# A nanobody against a coiled-coil protein from Rhodobacterales

## The starting design

We begin with a nanobody (VHH) modelled against a helical face of a coiled coil domain-containing protein from Rhodobacterales. Every structure and binding effect here was computed rather than measured, and could be mistaken.

Target sequence: MSERDAYIQKAKAQLDQWNAEIDKLEARAREASADGELAYRETLHDLRGKRDALEQRIEDTHKSGEAAWSDMRAGMDAAWKNLSEALEKAQSRFG

Starting nanobody: EVQLAESGGGLVEPGGSLRLSCAASGRIDLILRAGWGRQAPGKQRELVATINTDGSTNYVDSVKGRFTISRDNAKNTVYLQMNSLKPEDTAVYYCNALVFRPLEPPENSWGQGTQVTVSS

Predicted starting complex, target first:
Amino acid sequence: MSERDAYIQKAKAQLDQWNAEIDKLEARAREASADGELAYRETLHDLRGKRDALEQRIEDTHKSGEAAWSDMRAGMDAAWKNLSEALEKAQSRFG
Amino acid sequence: EVQLAESGGGLVEPGGSLRLSCAASGRIDLILRAGWGRQAPGKQRELVATINTDGSTNYVDSVKGRFTISRDNAKNTVYLQMNSLKPEDTAVYYCNALVFRPLEPPENSWGQGTQVTVSS
């Protein structure tokens, strides 16, 4: 298994776990009140955007050749940081 | 892999002030959340102050208005300014850091602690 393939496999597994966490946050916001979702709409929108961007980068990396892997890896790492920051911010606000 | 070193504890009279510092070292690419916890004798450790990457803070009610958490990202250092100290603030204070790890859950690390004693 190549370094790229191993990275993609681990990335998909970790993203599944974070998608479950994001779903919990969305449910919690709706469950608290209709105003709860409205009050946190920007935070959830940002979080979903970063999750979607990471998913797209995983797909792009999967489709790319090994020659592009070094550049794709740097973008992937940055997307993980952005998503991790957004997730912690959301958990702090809803938790 | 992350080491947290606290300093600034000591003995102080009621109404006094102390400033705690925490230097973080090791494998640190991003501290997602930093904080201070405290543990009084016979009690569980509680987080009393936290600060996120965007500078937003949270405090427990018992320290609001008296304690201020801040961070210096260039130095990987976290501070707790404690004013108007009370005997019930007596505890071991622990630095806490939640550190980003690529493709893994963030690493939650605690320091060794520094004693704060508020007594006349």

Numbering runs sequentially along each chain, without an antibody scheme. In CDR1, L30 rested on target E85, L32 on S84 and E85, and R33 formed a salt bridge with E88. In CDR2, N52 hydrogen-bonded to target S92 and D54 paired with K89. In CDR3, L98 lay against target E88, F100 against W80, K81 and S84, and L103 against Y7, K10, A11 and W80, while E104 paired with K10.

Each candidate was built from the best design so far, the incumbent, and compared with it.

## N52L

The first substitution put leucine in place of N52, the CDR2 residue hydrogen-bonded to target S92. It brought a predicted gain, and this candidate became the incumbent. Leucine packed against target K89 and S92. A lysine has a long hydrocarbon stem, and covering it may have been worth more than an exposed hydrogen bond.

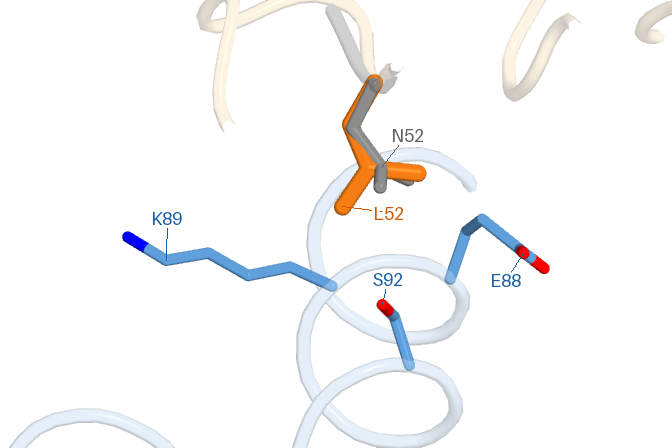
N52L beside target E88, K89 and S92, with the old side chain gray, the new one orange and target residues blue. Only one of the repeated predictions is pictured each time, with dashes for its possible hydrogen bonds; some don't hold up in repeat predictions, and the text doesn't count them.

## L30I

In CDR1, L30 leaned on target E85. Changing it to isoleucine was predicted to weaken binding. I30 only grazed target K81 and E85. Although P102 reached target D77, the binder lost its D29 and E104 salt bridges, to target K81 and K10, and the hydrogen bond from T53 to target E85. Branching nearer the backbone may have altered how the loop sat.

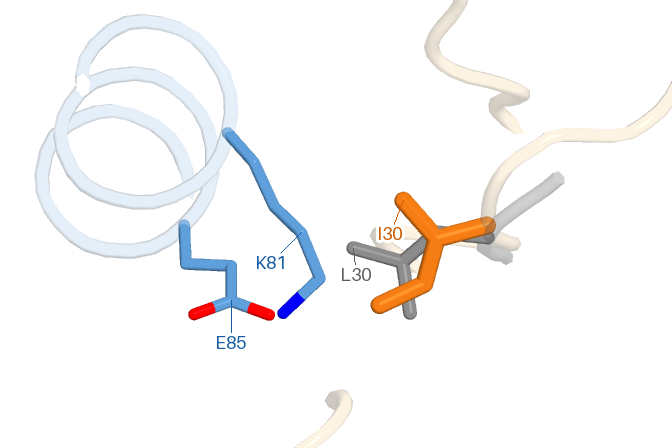
L30I with target K81 and E85.

## T53S, D54N and F100Y

This candidate changed T53, hydrogen-bonded to target E85; D54, paired with target K89; and F100, lying on target W80, K81 and S84. Predicted binding was greatly reduced. Serine kept the hydrogen bond and tyrosine kept the same neighbors, but neutral N54 hardly reached K89. The missing salt bridge is a plausible cause, though no substitution was isolated.

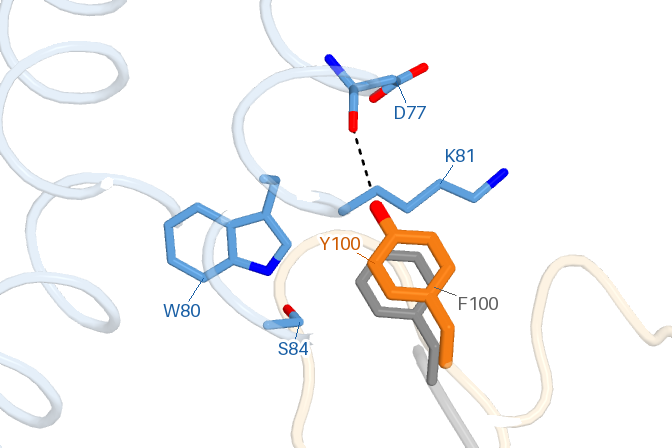
F100Y among target D77, W80, K81 and S84.

## L30I, L52N and S56T

Here L30, on target E85, became isoleucine; L52, on target K89 and S92, reverted to asparagine; and S56 in CDR2, without a steady partner, became threonine. The predicted loss was large, and no reliable binding pose emerged. Isoleucine at 30 and asparagine at 52 had each ranked below leucine already, so their costs may have combined. The part played by S56T remained unknown.

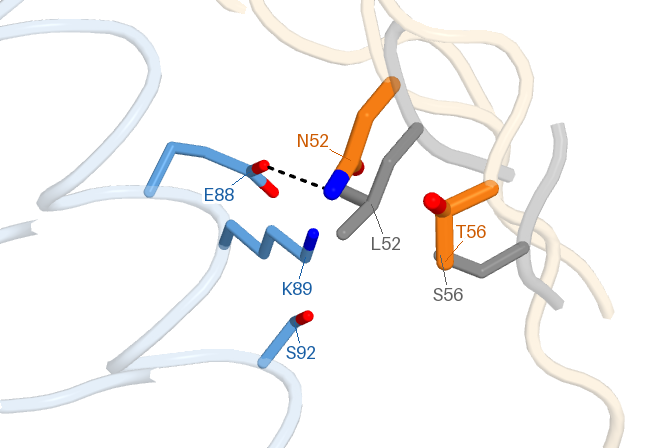
L52N and S56T near target E88, K89 and S92.

## P102I

P102 in CDR3 had no consistent contact with the target. With isoleucine there, the candidate ranked worse. I102 reached target D77, but the binder's D29, L52 and T53 lost their contacts with target K81, K89 and E85, respectively. Proline restricts the backbone, so removing it may have changed how the nanobody settled.

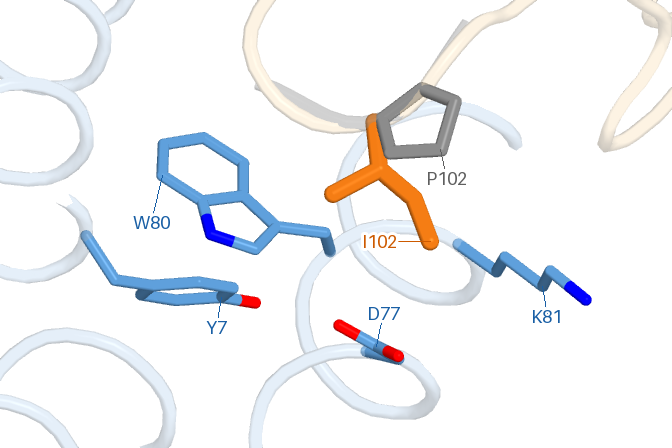
P102I with target Y7, D77, W80 and K81.

## L30S, L52Q and E104D

Two leucines turned polar: L30, which touched target E85, and L52, which touched target K89 and S92. Meanwhile E104, the partner of target K10, was shortened to aspartate. Predicted binding fell sharply, and the complex could not be modelled with confidence. Reduced hydrophobic packing and a shorter reach toward K10 could both have contributed.

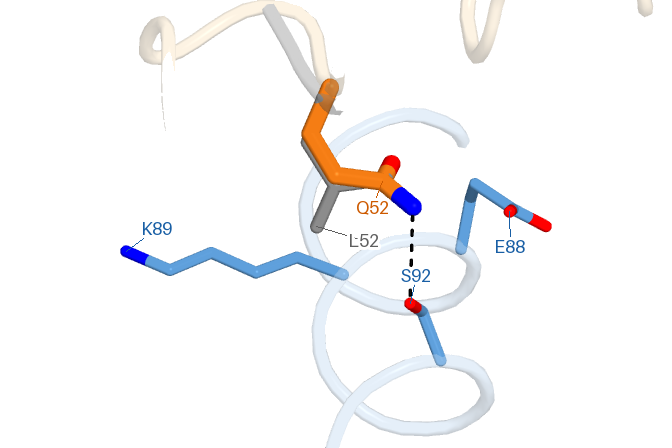
L52Q beside target E88, K89 and S92.

## D29E

D29 in CDR1 formed a salt bridge with target K81, and this substitution lengthened it by one carbon. Predicted binding was essentially unchanged, so the incumbent stayed. Glutamate kept the bridge and also packed against K81. A flexible lysine can probably accommodate either acid.

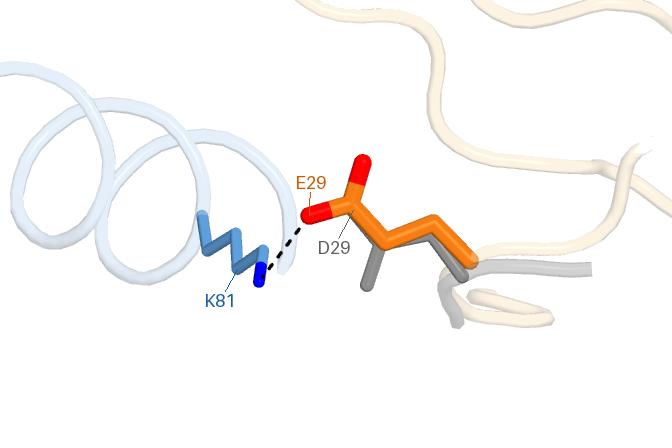
D29E with target K81.

## L32R

In the incumbent, CDR1's L32 nestled against target S84, E85 and E88. Arginine might seem a natural partner for those glutamates, yet it was predicted to weaken binding severely. With no dependable pose, we can only infer that a long, charged side chain fitted poorly where a compact, nonpolar one had sat.

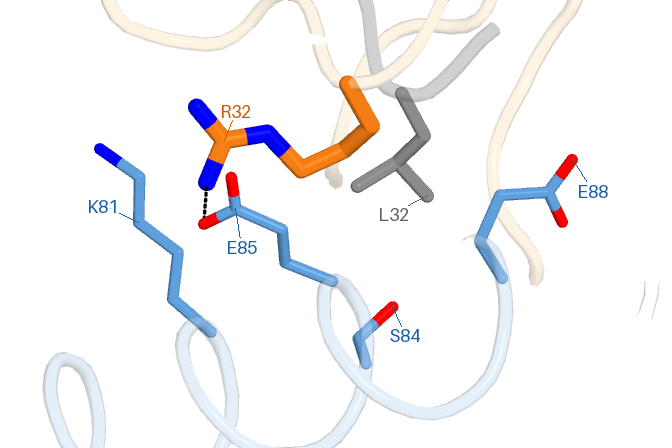
L32R facing target K81, S84, E85 and E88.

## L103H

L103 in CDR3 occupied a patch formed by target Y7, K10, A11 and W80. Histidine there gave a predicted loss. The pose shifted, with H103 lying against target R73 and hydrogen-bonding to D77. CDR2 gained contacts with target E88 and G95, but CDR1 lost packing on target E85 and E88. The new hydrogen bonds apparently did not repay leaving a largely nonpolar patch.

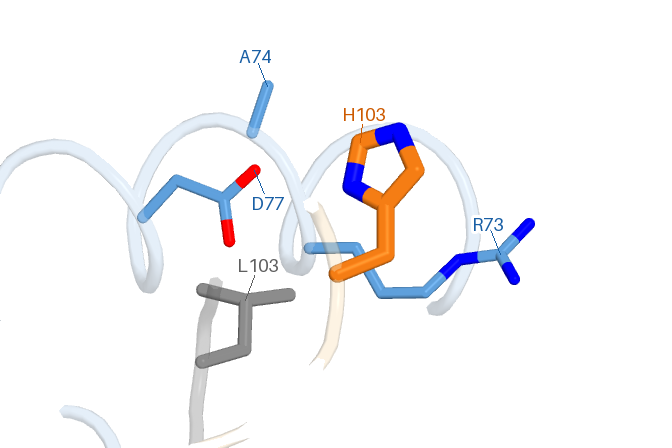
L103H near target R73, A74 and D77, with the old binder laid onto the new pose.

## L103T

The same leucine, on target Y7, K10, A11 and W80, was next replaced by threonine. This candidate ranked far worse and had no trustworthy pose. Threonine is smaller and carries a hydroxyl. Taken with histidine, it suggested that this patch disfavors polar side chains.

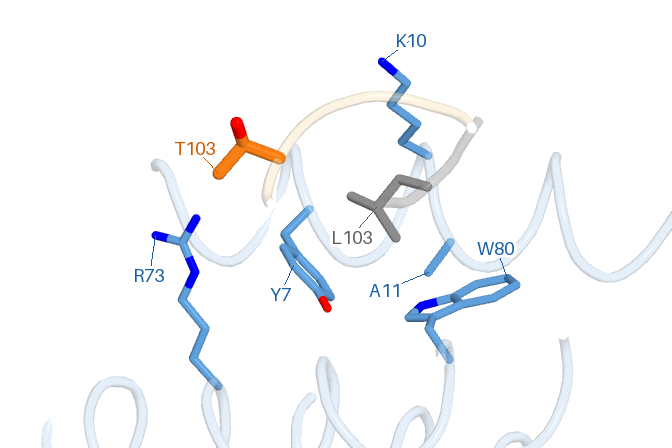
L103T with target Y7, K10, A11, R73 and W80, the variant laid onto the earlier design's pose.

## F100L

The ring of F100 in CDR3 lay across target W80, K81 and S84. When it became leucine, predicted binding was reduced. L100 still touched W80 and S84 but no longer K81, while the binder's P102 and P105 reached target D77 and Q14. Leucine probably could not match the broad surface of the ring.

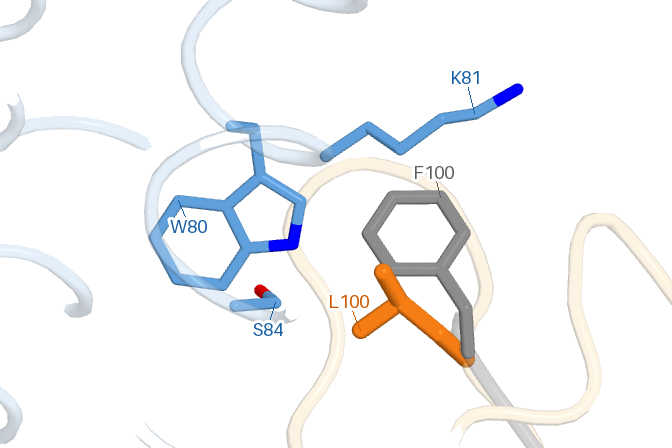
F100L against target W80, K81 and S84.

## F100M

Methionine was then tried for that phenylalanine on target W80, K81 and S84. A large predicted loss followed, and the binder's placement became uncertain. Like leucine, methionine is hydrophobic but has no ring, so shape seemed to matter here. Its extra flexibility may explain why it fared worse still.

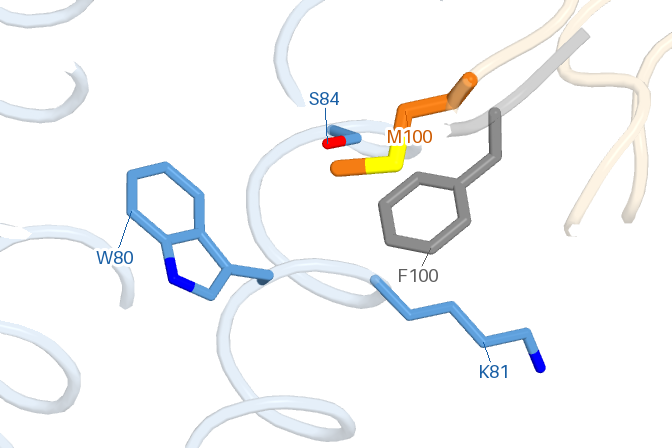
F100M against target W80, K81 and S84.

## L98K

L98 in CDR3 rested against target E88. Substituting lysine was predicted to strengthen binding, and L98K joined N52L in the new incumbent. K98 kept the packing and added a salt bridge to E88. Its stem likely did the leucine's job while its tip supplied a complementary charge.

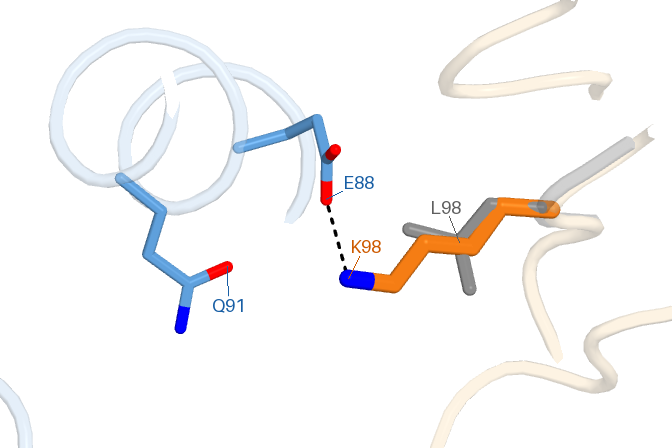
L98K beside target E88 and Q91.

## P102I with K98 present

In this incumbent, P102 just brushed target W80. Changing it to isoleucine again reduced predicted binding. I102 packed against target Y7 and D77, but the bridge from binder D29 to target K81 disappeared, as before. Local packing may again have come at the expense of the fit elsewhere.

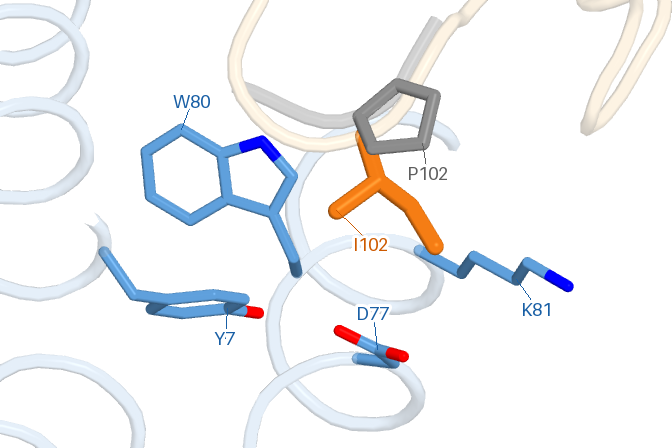
P102I near target Y7, D77, W80 and K81.

## P106R

Further along CDR3, P106 had no steady target partner. The arginine candidate ranked worse, even though R106 lay on target W18, formed a salt bridge with E88 and hydrogen-bonded to Q91. Those contacts do not explain the result. The bridge from binder D29 to target K81 was lost, and the loop may also have missed proline's stiffness.

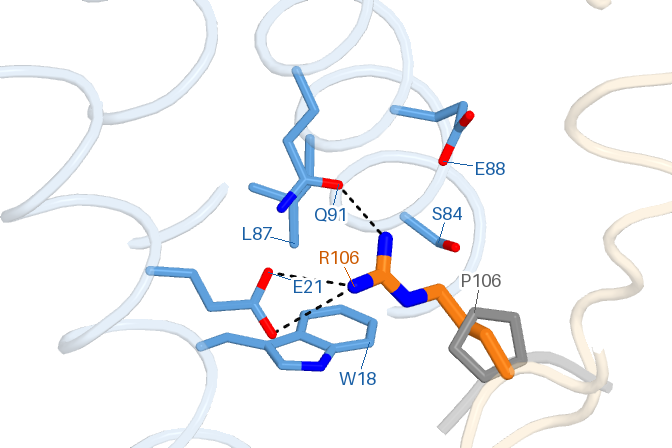
P106R with target W18, E21, S84, L87, E88 and Q91.

## L32V, L52I and N58E

This candidate altered L32, on target S84 and E85; L52, on target K89; and N58 in CDR2, which skimmed target S92. It was predicted to weaken binding greatly, and no convincing pose was found. Valine and isoleucine branch closer to the backbone than leucine and may have fitted poorly, but the added negative charge could also have been responsible.

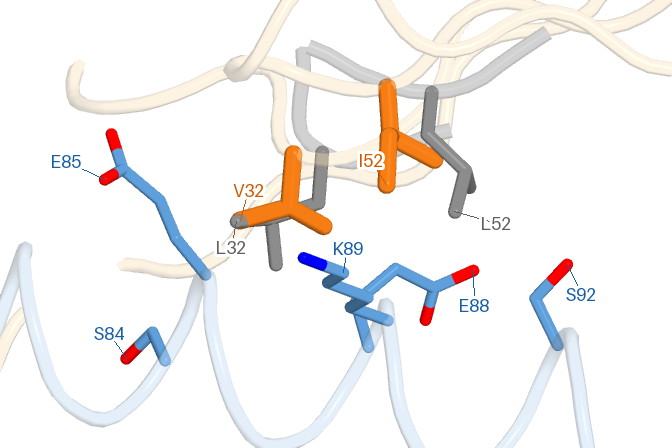
L32V and L52I along target S84, E85, E88, K89 and S92.

## L30I, P102I and L103P

L30, on target E85, and P102, at the edge of target W80, both became isoleucine. L103, on target Y7, K10, A11 and W80, became proline. Predicted binding improved, and all three substitutions were carried forward.

I30 now packed on target K81, I102 on D77 and W80, and P103 on Y7, A11 and W80. F100 traded target K81 for W18, and E104 added packing on target K10. The gain came despite losing the D29 salt bridge and T53 hydrogen bond, and despite binder R27 approaching the like-charged target R73.

Both isoleucines had ranked worse alone. Moving the proline along by one position may have reshaped CDR3 while keeping position 103 nonpolar, but L103P was never tried alone, so the credit belongs to the combination.

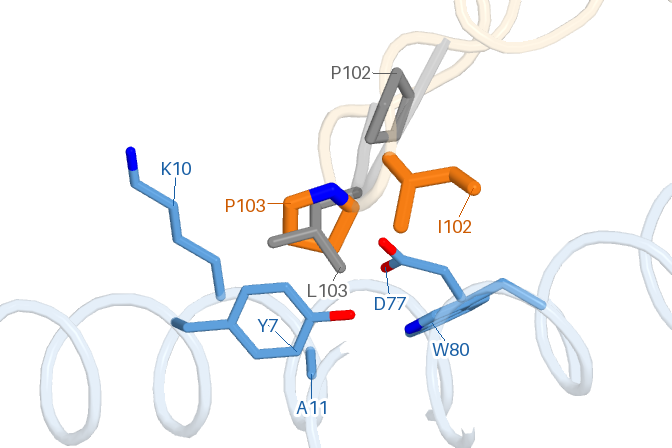
L103P and P102I against target Y7, K10, A11, D77 and W80.

## The resulting design

That candidate was the best overall, carrying L30I, N52L, L98K, P102I and L103P. It ranked far better than the start, with a confidently predicted interface.

Final nanobody: EVQLAESGGGLVEPGGSLRLSCAASGRIDIILRAGWGRQAPGKQRELVATILTDGSTNYVDSVKGRFTISRDNAKNTVYLQMNSLKPEDTAVYYCNAKVFRIPEPPENSWGQGTQVTVSS

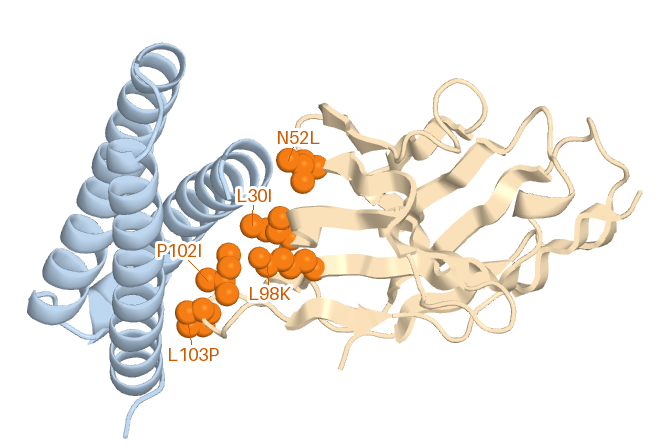
The whole final complex, with the target pale blue, the binder pale orange and side chains that differ from the start as orange spheres.

## What this target wants from a binder

The predictions favor nonpolar CDR3 side chains around target W80. Phenylalanine at binder position 100 outranked leucine and methionine. Position 103, facing target Y7 and A11, suited leucine, or proline alongside I102 and I30. Along the target's S84 to S92 stretch, the models favor leucine at binder positions 32 and 52.

They also favor opposite charges at particular places: binder R33 and K98 against target E88, D54 against target K89, and E104 against target K10. Of these, only K98 was tested by a single substitution. The bridge from binder D29 to target K81 tolerated glutamate and was absent from the best design.

The predictions argue against histidine or threonine at binder position 103, removing the ring at 100, arginine at 32 or 106, and isoleucine at 30 or 102 on its own. An added contact was no guarantee of a predicted gain, so each substitution is best judged together with its neighbors and its effect on the whole interface.